# Tuning a helical minibinder against a metal-dependent transcriptional regulator

A methionine sits on a helix of the target, within a greasy patch ringed by charged side chains. The target is a metal-dependent transcriptional regulator from a Thermoplasmatota archaeon, and the binder is a 73-residue minibinder. All structures and binding effects described here are computed, not measured.

Target sequence: MNKETREEYLETLYKLSLKADGKKIKTGEIAEELGVKPPTVTEVLPRLEEEGCLEYRPYQGVKLTGKGLTEGKRIVRTHRVIEVFLDEYFSISGQTLHEKACEMEHIFDLEMINEMCERLGAPEECPHGNEIPPCDIEICPVEGDRD

Starting binder: VAEFVEWLLRQRREIRRRLRAEGRGGEESVRAARAVLELILMLRSLVPDDPALQRRIEREAEEARRDVERFAQ

Computed backbone of the complex, before any changes:
Amino acid sequence: MNKETREEYLETLYKLSLKADGKKIKTGEIAEELGVKPPTVTEVLPRLEEEGCLEYRPYQGVKLTGKGLTEGKRIVRTHRVIEVFLDEYFSISGQTLHEKACEMEHIFDLEMINEMCERLGAPEECPHGNEIPPCDIEICPVEGDRD
Amino acid sequence: VAEFVEWLLRQRREIRRRLRAEGRGGEESVRAARAVLELILMLRSLVPDDPALQRRIEREAEEARRDVERFAQ
């Protein structure tokens, strides 16, 4: 499974999981959010389950594991850091801001995003007012031991 | 601003390395290469009065265009 598809699914699942408040996410919700047909979603979910990112039960839905939540949070953080960058340096706003951030979020790795965030002054919110999730310490590339 | 532009241009080597290591021509690689090209071209607006940095940006943009072409074929 290519990196872009994997990350788009995990980002979407993370955001839906916050709305679901611990309940399972239905495959129809995933398909609608991604703008794809339901069979496409049901082909991808088993691959993400095989990676340990989610538990998928046909007809009951999807629940992210701790690994899936952590990875989805990281991708959302990447998106929102890029939005701050584009807004601050290029005065890009509105739907164009979101679209450009979506295009760029897959080209940066975690280390690059963390350094970008620091150079931007460690903002806590994106230009839309949404929280920028903190970097998970266990995966953060800061030198030295992490919890 | 110029230091941020320089930092971004330095990241391009690692981004390019990662795209090549993923080993696939195709739509994902083309989209990533186009996103990199767009980013580099956008940097020109940040340093309008710095001819040396403008020339560096143009060299990096030329290389990024070649990457787009390579992955598109």
């Amino acid at each position: 499974m290519n990196k872009e598809t994997r990350e788009e699914y995990l980002e979407t699942l993370y955001k839906l999981s916050l709305k679901a408040d611990g309940k399972k996410i239905k495959t129809g919700e995933i398909a609608e959010e991604l703008g794809v047909k339901p069979p496409t979603v049901t082909e991808v979910l088993p691959r993400l389950e095989e990676e340990g990112c989610l538990e998928y039960r046909p007809y009951q839905g999807v629940k992210l594991t701790g690994k899936g939540l952590t990875e989805g949070k990281r991708i959302v953080r990447t998106h929102r850091v890029i939005e701050v960058f584009l807004d601050e340096y290029f005065s890009i706003s509105g739907q164009t801001l979101h679209e450009k951030a979506c295009e760029m979020e897959h080209i940066f790795d975690l280390e690059m995003i963390n350094e970008m965030c620091e150079r931007l002054g460690a903002p806590e919110e994106c230009p839309h007012g949404n929280e920028i999730p903190p970097c998970d310490i266990e995966i953060c590339p800061v030198e030295g031991d992490r919890d | 601003v110029a230091e941020f532009v320089e930092w971004l241009l330095r990241q391009r080597r690692e981004i390019r390395r990662r795209l090549r290591a993923e080993g696939r021509g195709g739509e994902e690689s083309v989209r990533a290469a186009r996103a990199v090209l767009e980013l580099i071209l956008m940097l020109r607006s940040l340093v309008p009065d710095d001819p040396a940095l403008q020339r560096r940006i143009e060299r990096e943009a030329e290389e990024a265009r070649r990457d787009v072409e390579r992955f598109a074929q």

That methionine is the target's Met112, initially touched by Trp7, Gln11, Glu14 and Ile15 on the binder's first helix. The binder's second helix runs from the target's Glu4 past Ile107 and Met104 to Phe90. Each trial makes substitutions in the template, the best binder so far, and is compared with it.

## I15L/A32L

With I15L/A32L, predicted affinity rises, and this variant becomes the template. On the first helix, Leu15 keeps the contact with the target's Met112 but loses Phe108. On the second, Ala32 only grazed the target's Ile107, whereas Leu32 rests against both Ile107 and His106. The added contact may help in this setting, although neither substitution is tested alone.

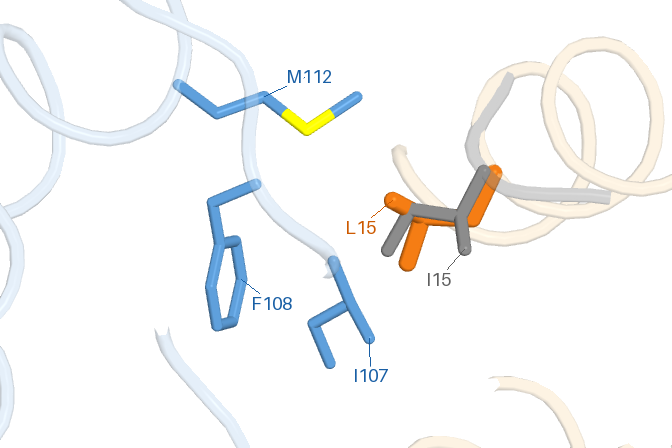
I15L near the target's Ile107, Phe108 and Met112, with the old side chain gray, the new one orange and target residues blue. In every panel, a dashed line is a polar contact in that particular model; the text goes by what most predictions agree on, which may be fewer bonds.

## F4M/E6R/R12M/E14R

Predicted affinity rises with F4M/E6R/R12M/E14R, and all four first-helix substitutions carry forward. Met4 retains phenylalanine's contacts with the target's Phe85, Tyr89, Arg119 and Leu120, while position 6 stays out of contact. Met12 reaches the target's Ile107 and Phe108, which arginine did not. Replacing Glu14 gives up a Met112 contact but removes a negative charge beside the target's Asp109. Better nonpolar contact and less repulsion are both plausible contributors.

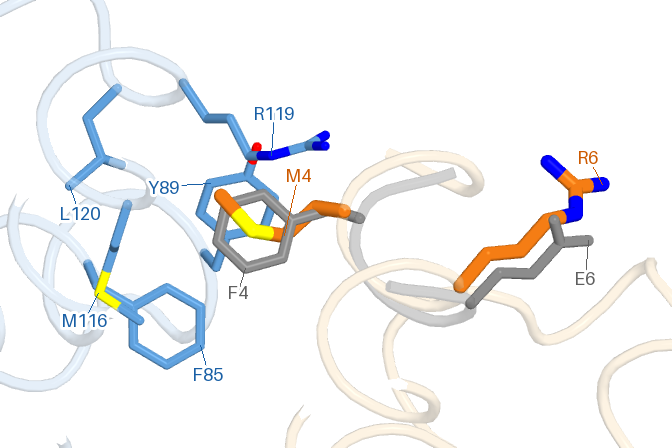
F4M and E6R, with the target's Phe85, Tyr89, Met116, Arg119 and Leu120.

## Q11D/R14Q

Q11D/R14Q makes predicted affinity fall sharply, so the template stays. Asp11 touches the target's Met112 as glutamine did, but brings a negative charge close to the target's Glu115. Neither arginine nor glutamine at binder position 14 makes a lasting contact, leaving repulsion at position 11 the likelier cause.

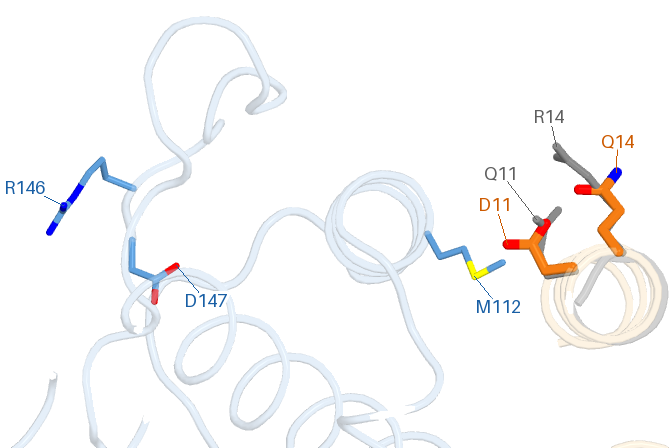
Q11D and R14Q, with the target's Met112, Arg146 and Asp147.

## Q11D/R14Q/E28W/L43Y

Under Q11D/R14Q/E28W/L43Y, predicted affinity again falls far below the template's. No reliable bound arrangement emerges. On the second helix, Glu28 had brushed the target's Asn2 and Lys3, and Leu43 its Phe90. The two new aromatics fail to rescue the preceding pair, but their own effects cannot be read.

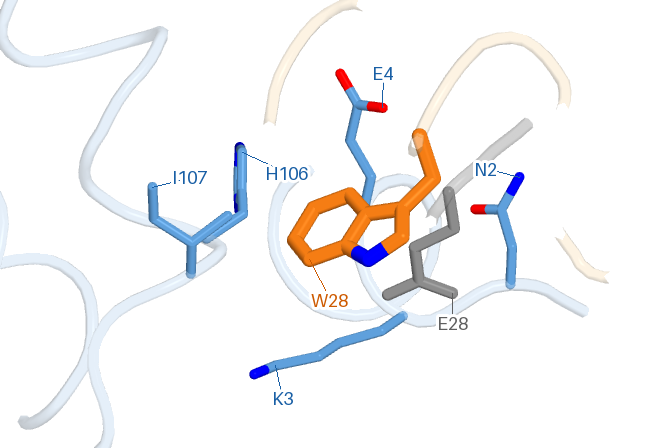
E28W, with the target's Asn2, Lys3, Glu4, His106 and Ile107.

## L8D/E28P/L32F/L39M

L8D/E28P/L32F/L39M brings a steep fall in predicted affinity and is discarded. The model cannot place this binder with confidence. In the template, Leu8 and Leu39 meet at the target's Phe85, and Leu32 covers its His106 and Ile107. Burying aspartate at position 8 would probably be costly, and proline could disturb the second helix, but the causes are inseparable.

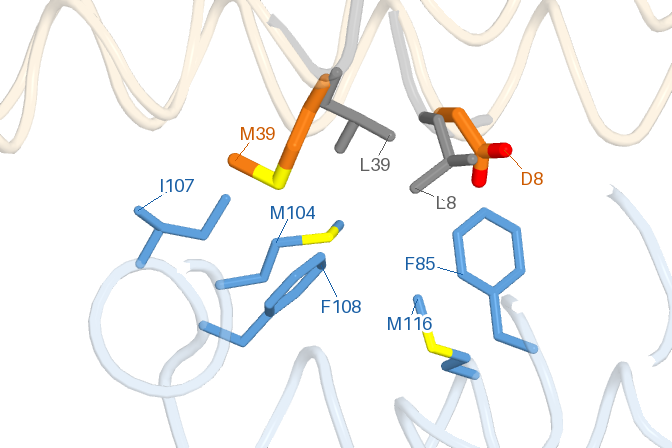
L39M and L8D laid onto the template's pose, with the target's Phe85, Met104, Ile107, Phe108 and Met116.

## W7F/R18K

Predicted affinity holds about level with W7F/R18K, and the template is kept. Phe7 touches the target's Met112, Glu115, Met116 and Arg119, as tryptophan did, but cannot hydrogen-bond to Glu115. Lys18 merely skims the target's Asp109, with which arginine formed a salt bridge. Both polar links appear dispensable while an aromatic ring fills position 7.

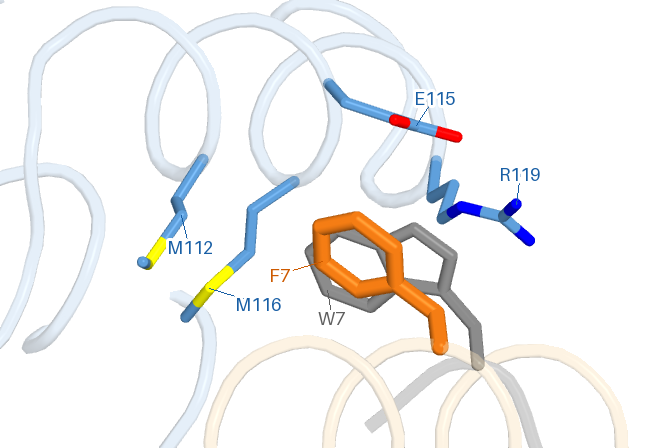
W7F, with the target's Met112, Glu115, Met116 and Arg119.

## M4A/R17Y

After M4A/R17Y, predicted affinity falls a long way, and neither substitution is retained. Of methionine's four target partners, Ala4 keeps only Tyr89, losing Phe85, Arg119 and Leu120. Binder position 17 makes no regular contact before or after, so the uncovered surface at position 4 is the probable cause.

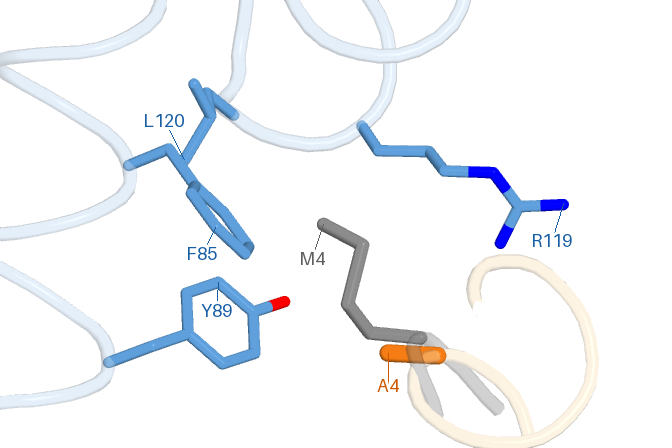
M4A, with the target's Phe85, Tyr89, Arg119 and Leu120.

## R10K/M42Y

Predicted affinity falls with R10K/M42Y, leaving the template in place. Lys10 avoids the like-charge approach that arginine made to the target's Arg119. On the second helix, Tyr42 trades methionine's contact with the target's Phe90 for Ile92 and Lys100, and the binder's Glu38 loses its salt bridge to Lys100. The bulky ring may disrupt this edge of the site.

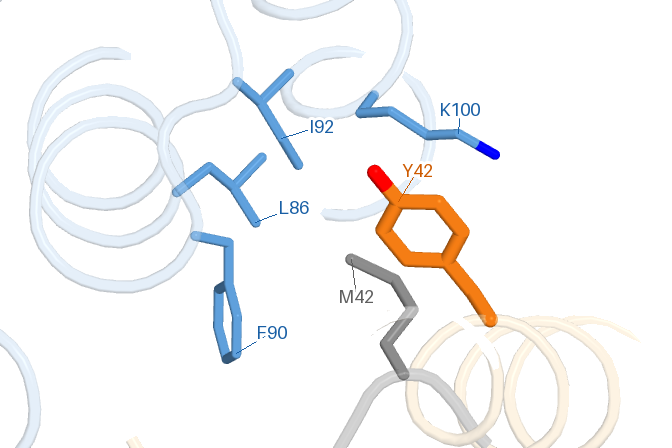
M42Y, with the target's Leu86, Phe90, Ile92 and Lys100.

## M4R/L8A/R31H/L39A

M4R/L8A/R31H/L39A is set aside after a large fall in predicted affinity. Its placement on the target is uncertain. Met4, Leu8 and Leu39 all touched the target's Phe85, while Arg31 paired with its Glu4. Charging one of those nonpolar positions and shortening the other two plausibly strips away too much hydrophobic contact.

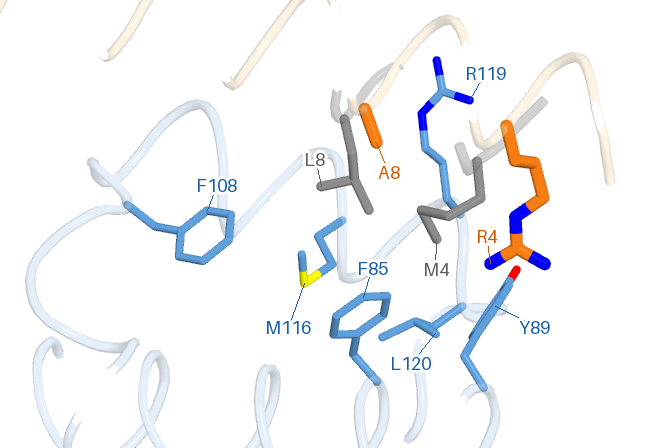
M4R and L8A laid onto the template's pose, with the target's Phe85, Tyr89, Phe108, Met116, Arg119 and Leu120.

## W7D/M42E

With W7D/M42E, predicted affinity falls heavily, and the template stands. No dependable complex is modelled. Acids replace the tryptophan that covered the target's Met112 and Met116 and the methionine that touched its Phe90. Carboxylates would be expected to shed water reluctantly against such surfaces, though either substitution could dominate.

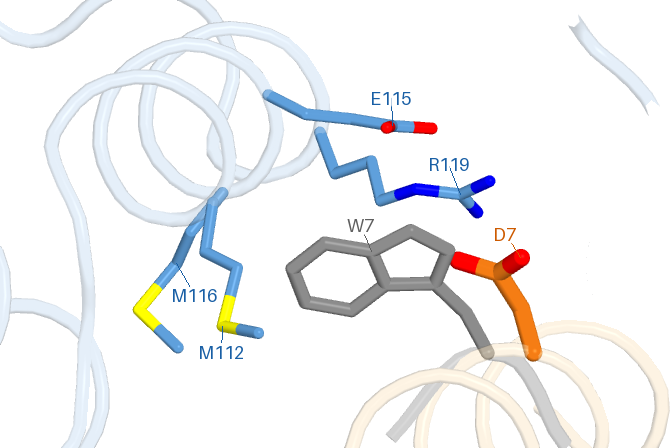
W7D laid onto the template's pose, with the target's Met112, Glu115, Met116 and Arg119.

## L8I/A35M

L8I/A35M leaves predicted affinity essentially unchanged and is not adopted. Ile8 keeps the target's Phe85 but loses Phe108. On the second helix, Met35 extends alanine's Ile107 contact to the target's Glu103 and Met104. A loss and a gain may cancel, or both may matter little.

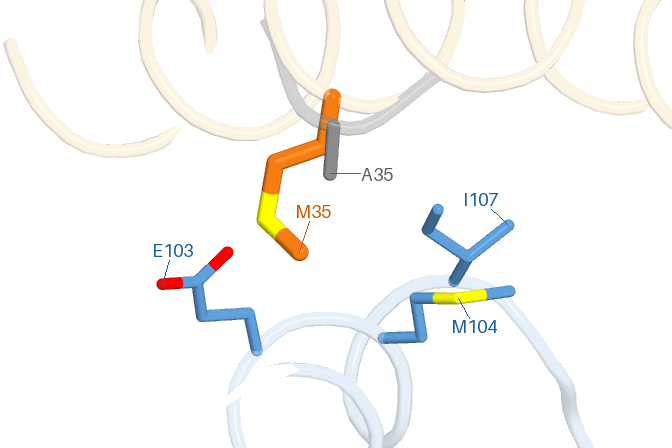
A35M, with the target's Glu103, Met104 and Ile107.

## L8I/M12F/R14Y/R31Y

For L8I/M12F/R14Y/R31Y, predicted affinity falls markedly, so the template remains. Ile8 again loses the target's Phe108, Phe12 keeps methionine's partners, and Tyr14 reaches the target's Met112. Tyr31 gives up the salt bridge to the target's Glu4, instead touching Glu4, Glu103 and His106 and hydrogen-bonding to the Glu103 backbone. These contacts do not explain so large a fall.

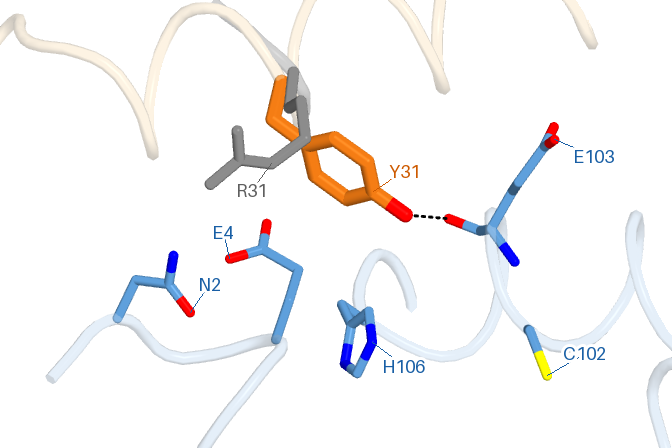
R31Y, with the target's Asn2, Glu4, Cys102, Glu103 and His106.

## Q11D/L39V

Q11D/L39V is rejected, with predicted affinity falling substantially. Asp11 once more sits near the target's Glu115, and the shorter Val39 keeps the target's Met104 but misses Phe85. The recurrence of Asp11 in weaker-scoring variants strengthens the case for repulsion, although it always appears with other substitutions.

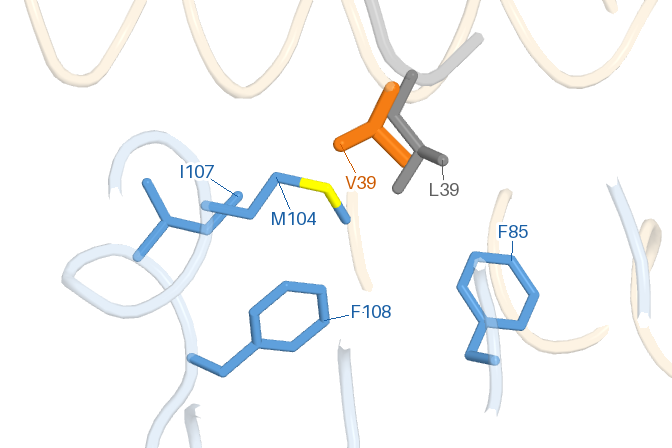
L39V, with the target's Phe85, Met104, Ile107 and Phe108.

## M12S/R14K/R18K/S45I

Predicted affinity scarcely moves with M12S/R14K/R18K/S45I, and the template continues. Ser12 loses the target's Ile107 and Phe108, Lys14 gains its Met112, and Lys18 preserves the salt bridge to its Asp109. Ile45, like serine, only grazes the target's Phe90. Met12's contacts thus seem nonessential, at least in this combination.

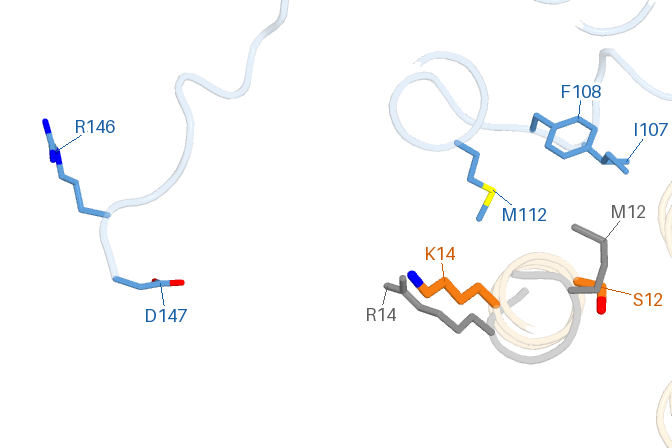
M12S and R14K, with the target's Ile107, Phe108, Met112, Arg146 and Asp147.

## R17Q/R31E

R17Q/R31E has little effect on predicted affinity and is not carried forward. Binder position 17 remains out of contact. Glu31 turns a salt bridge with the target's Glu4 into a like-charge approach, perhaps tolerated because water screens charges at the rim. Losing that bridge is therefore an unlikely sole explanation for the earlier falls involving position 31.

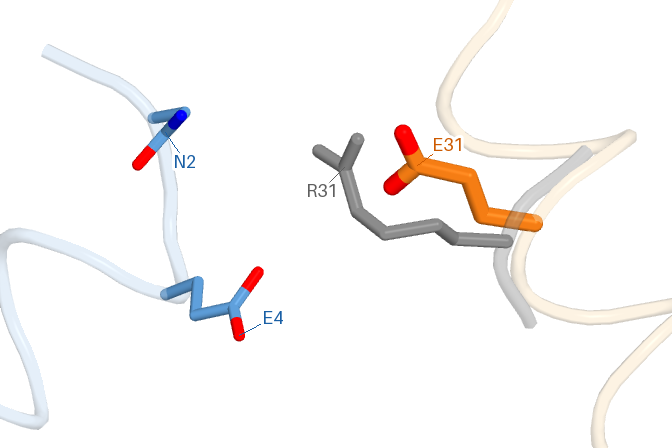
R31E, with the target's Asn2 and Glu4.

## L15I/L32A

With L15I/L32A, predicted affinity rises, giving a new template. Ile15 adds the target's Met112 to its Ile107 contact, while Ala32 loses the target's His106 and only skims Ile107. Nearby, the binder's Arg14 now touches Met112 and forms a salt bridge with the target's Glu111, and Arg18 hydrogen-bonds to the Ile107 backbone. This pair reverses the first trial, yet both directions improve the prediction. The intervening substitutions may have changed what fits, or the comparisons may partly reflect computational variability.

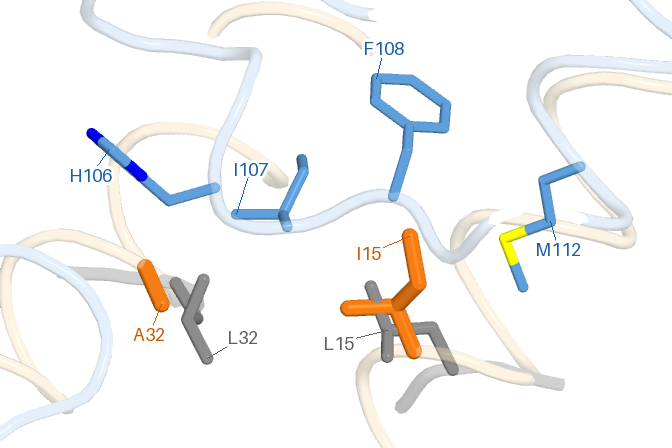
L15I and L32A, with the target's His106, Ile107, Phe108 and Met112.

## The resulting design

The last template is the best overall. It differs from the start by F4M/E6R/R12M/E14R, has a confidently modelled interface, and is far ahead in predicted affinity.

Final binder: VAEMVRWLLRQMRRIRRRLRAEGRGGEESVRAARAVLELILMLRSLVPDDPALQRRIEREAEEARRDVERFAQ

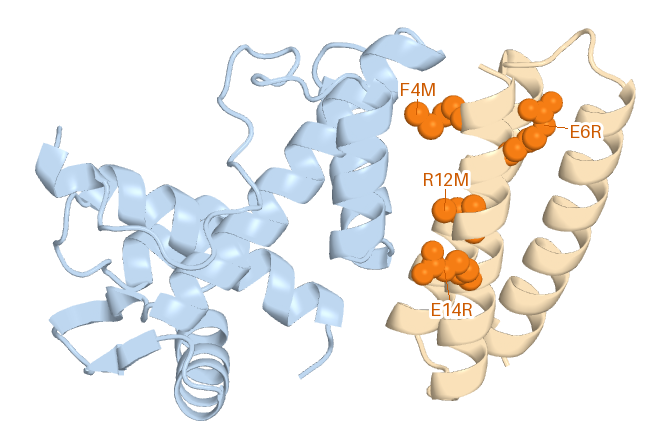
The final complex, with the target pale blue, the binder pale orange and side chains that differ from the start as orange spheres.

## What this target wants

The predictions favor nonpolar coverage of the target's Phe85, Tyr89, Phe90, Met104, Met112 and Met116. On the binder, that means a large hydrophobic residue at position 4, an aromatic at 7, leucine or perhaps isoleucine at 8, leucine at 39 and methionine at 42. Near the target's Asp109, Glu111 and Glu115, they favor neutral glutamine at binder position 11 and arginine or lysine at 14. Ile15 with Ala32 suits the final setting, while positions 12, 18 and 31 tolerate some change.

The predictions argue against acids at binder positions 7, 8, 11 and 42, against shortening 4 or 39, and against tyrosine at 42. Because every trial combines substitutions, these preferences are inferences, best supported where the same pattern recurs.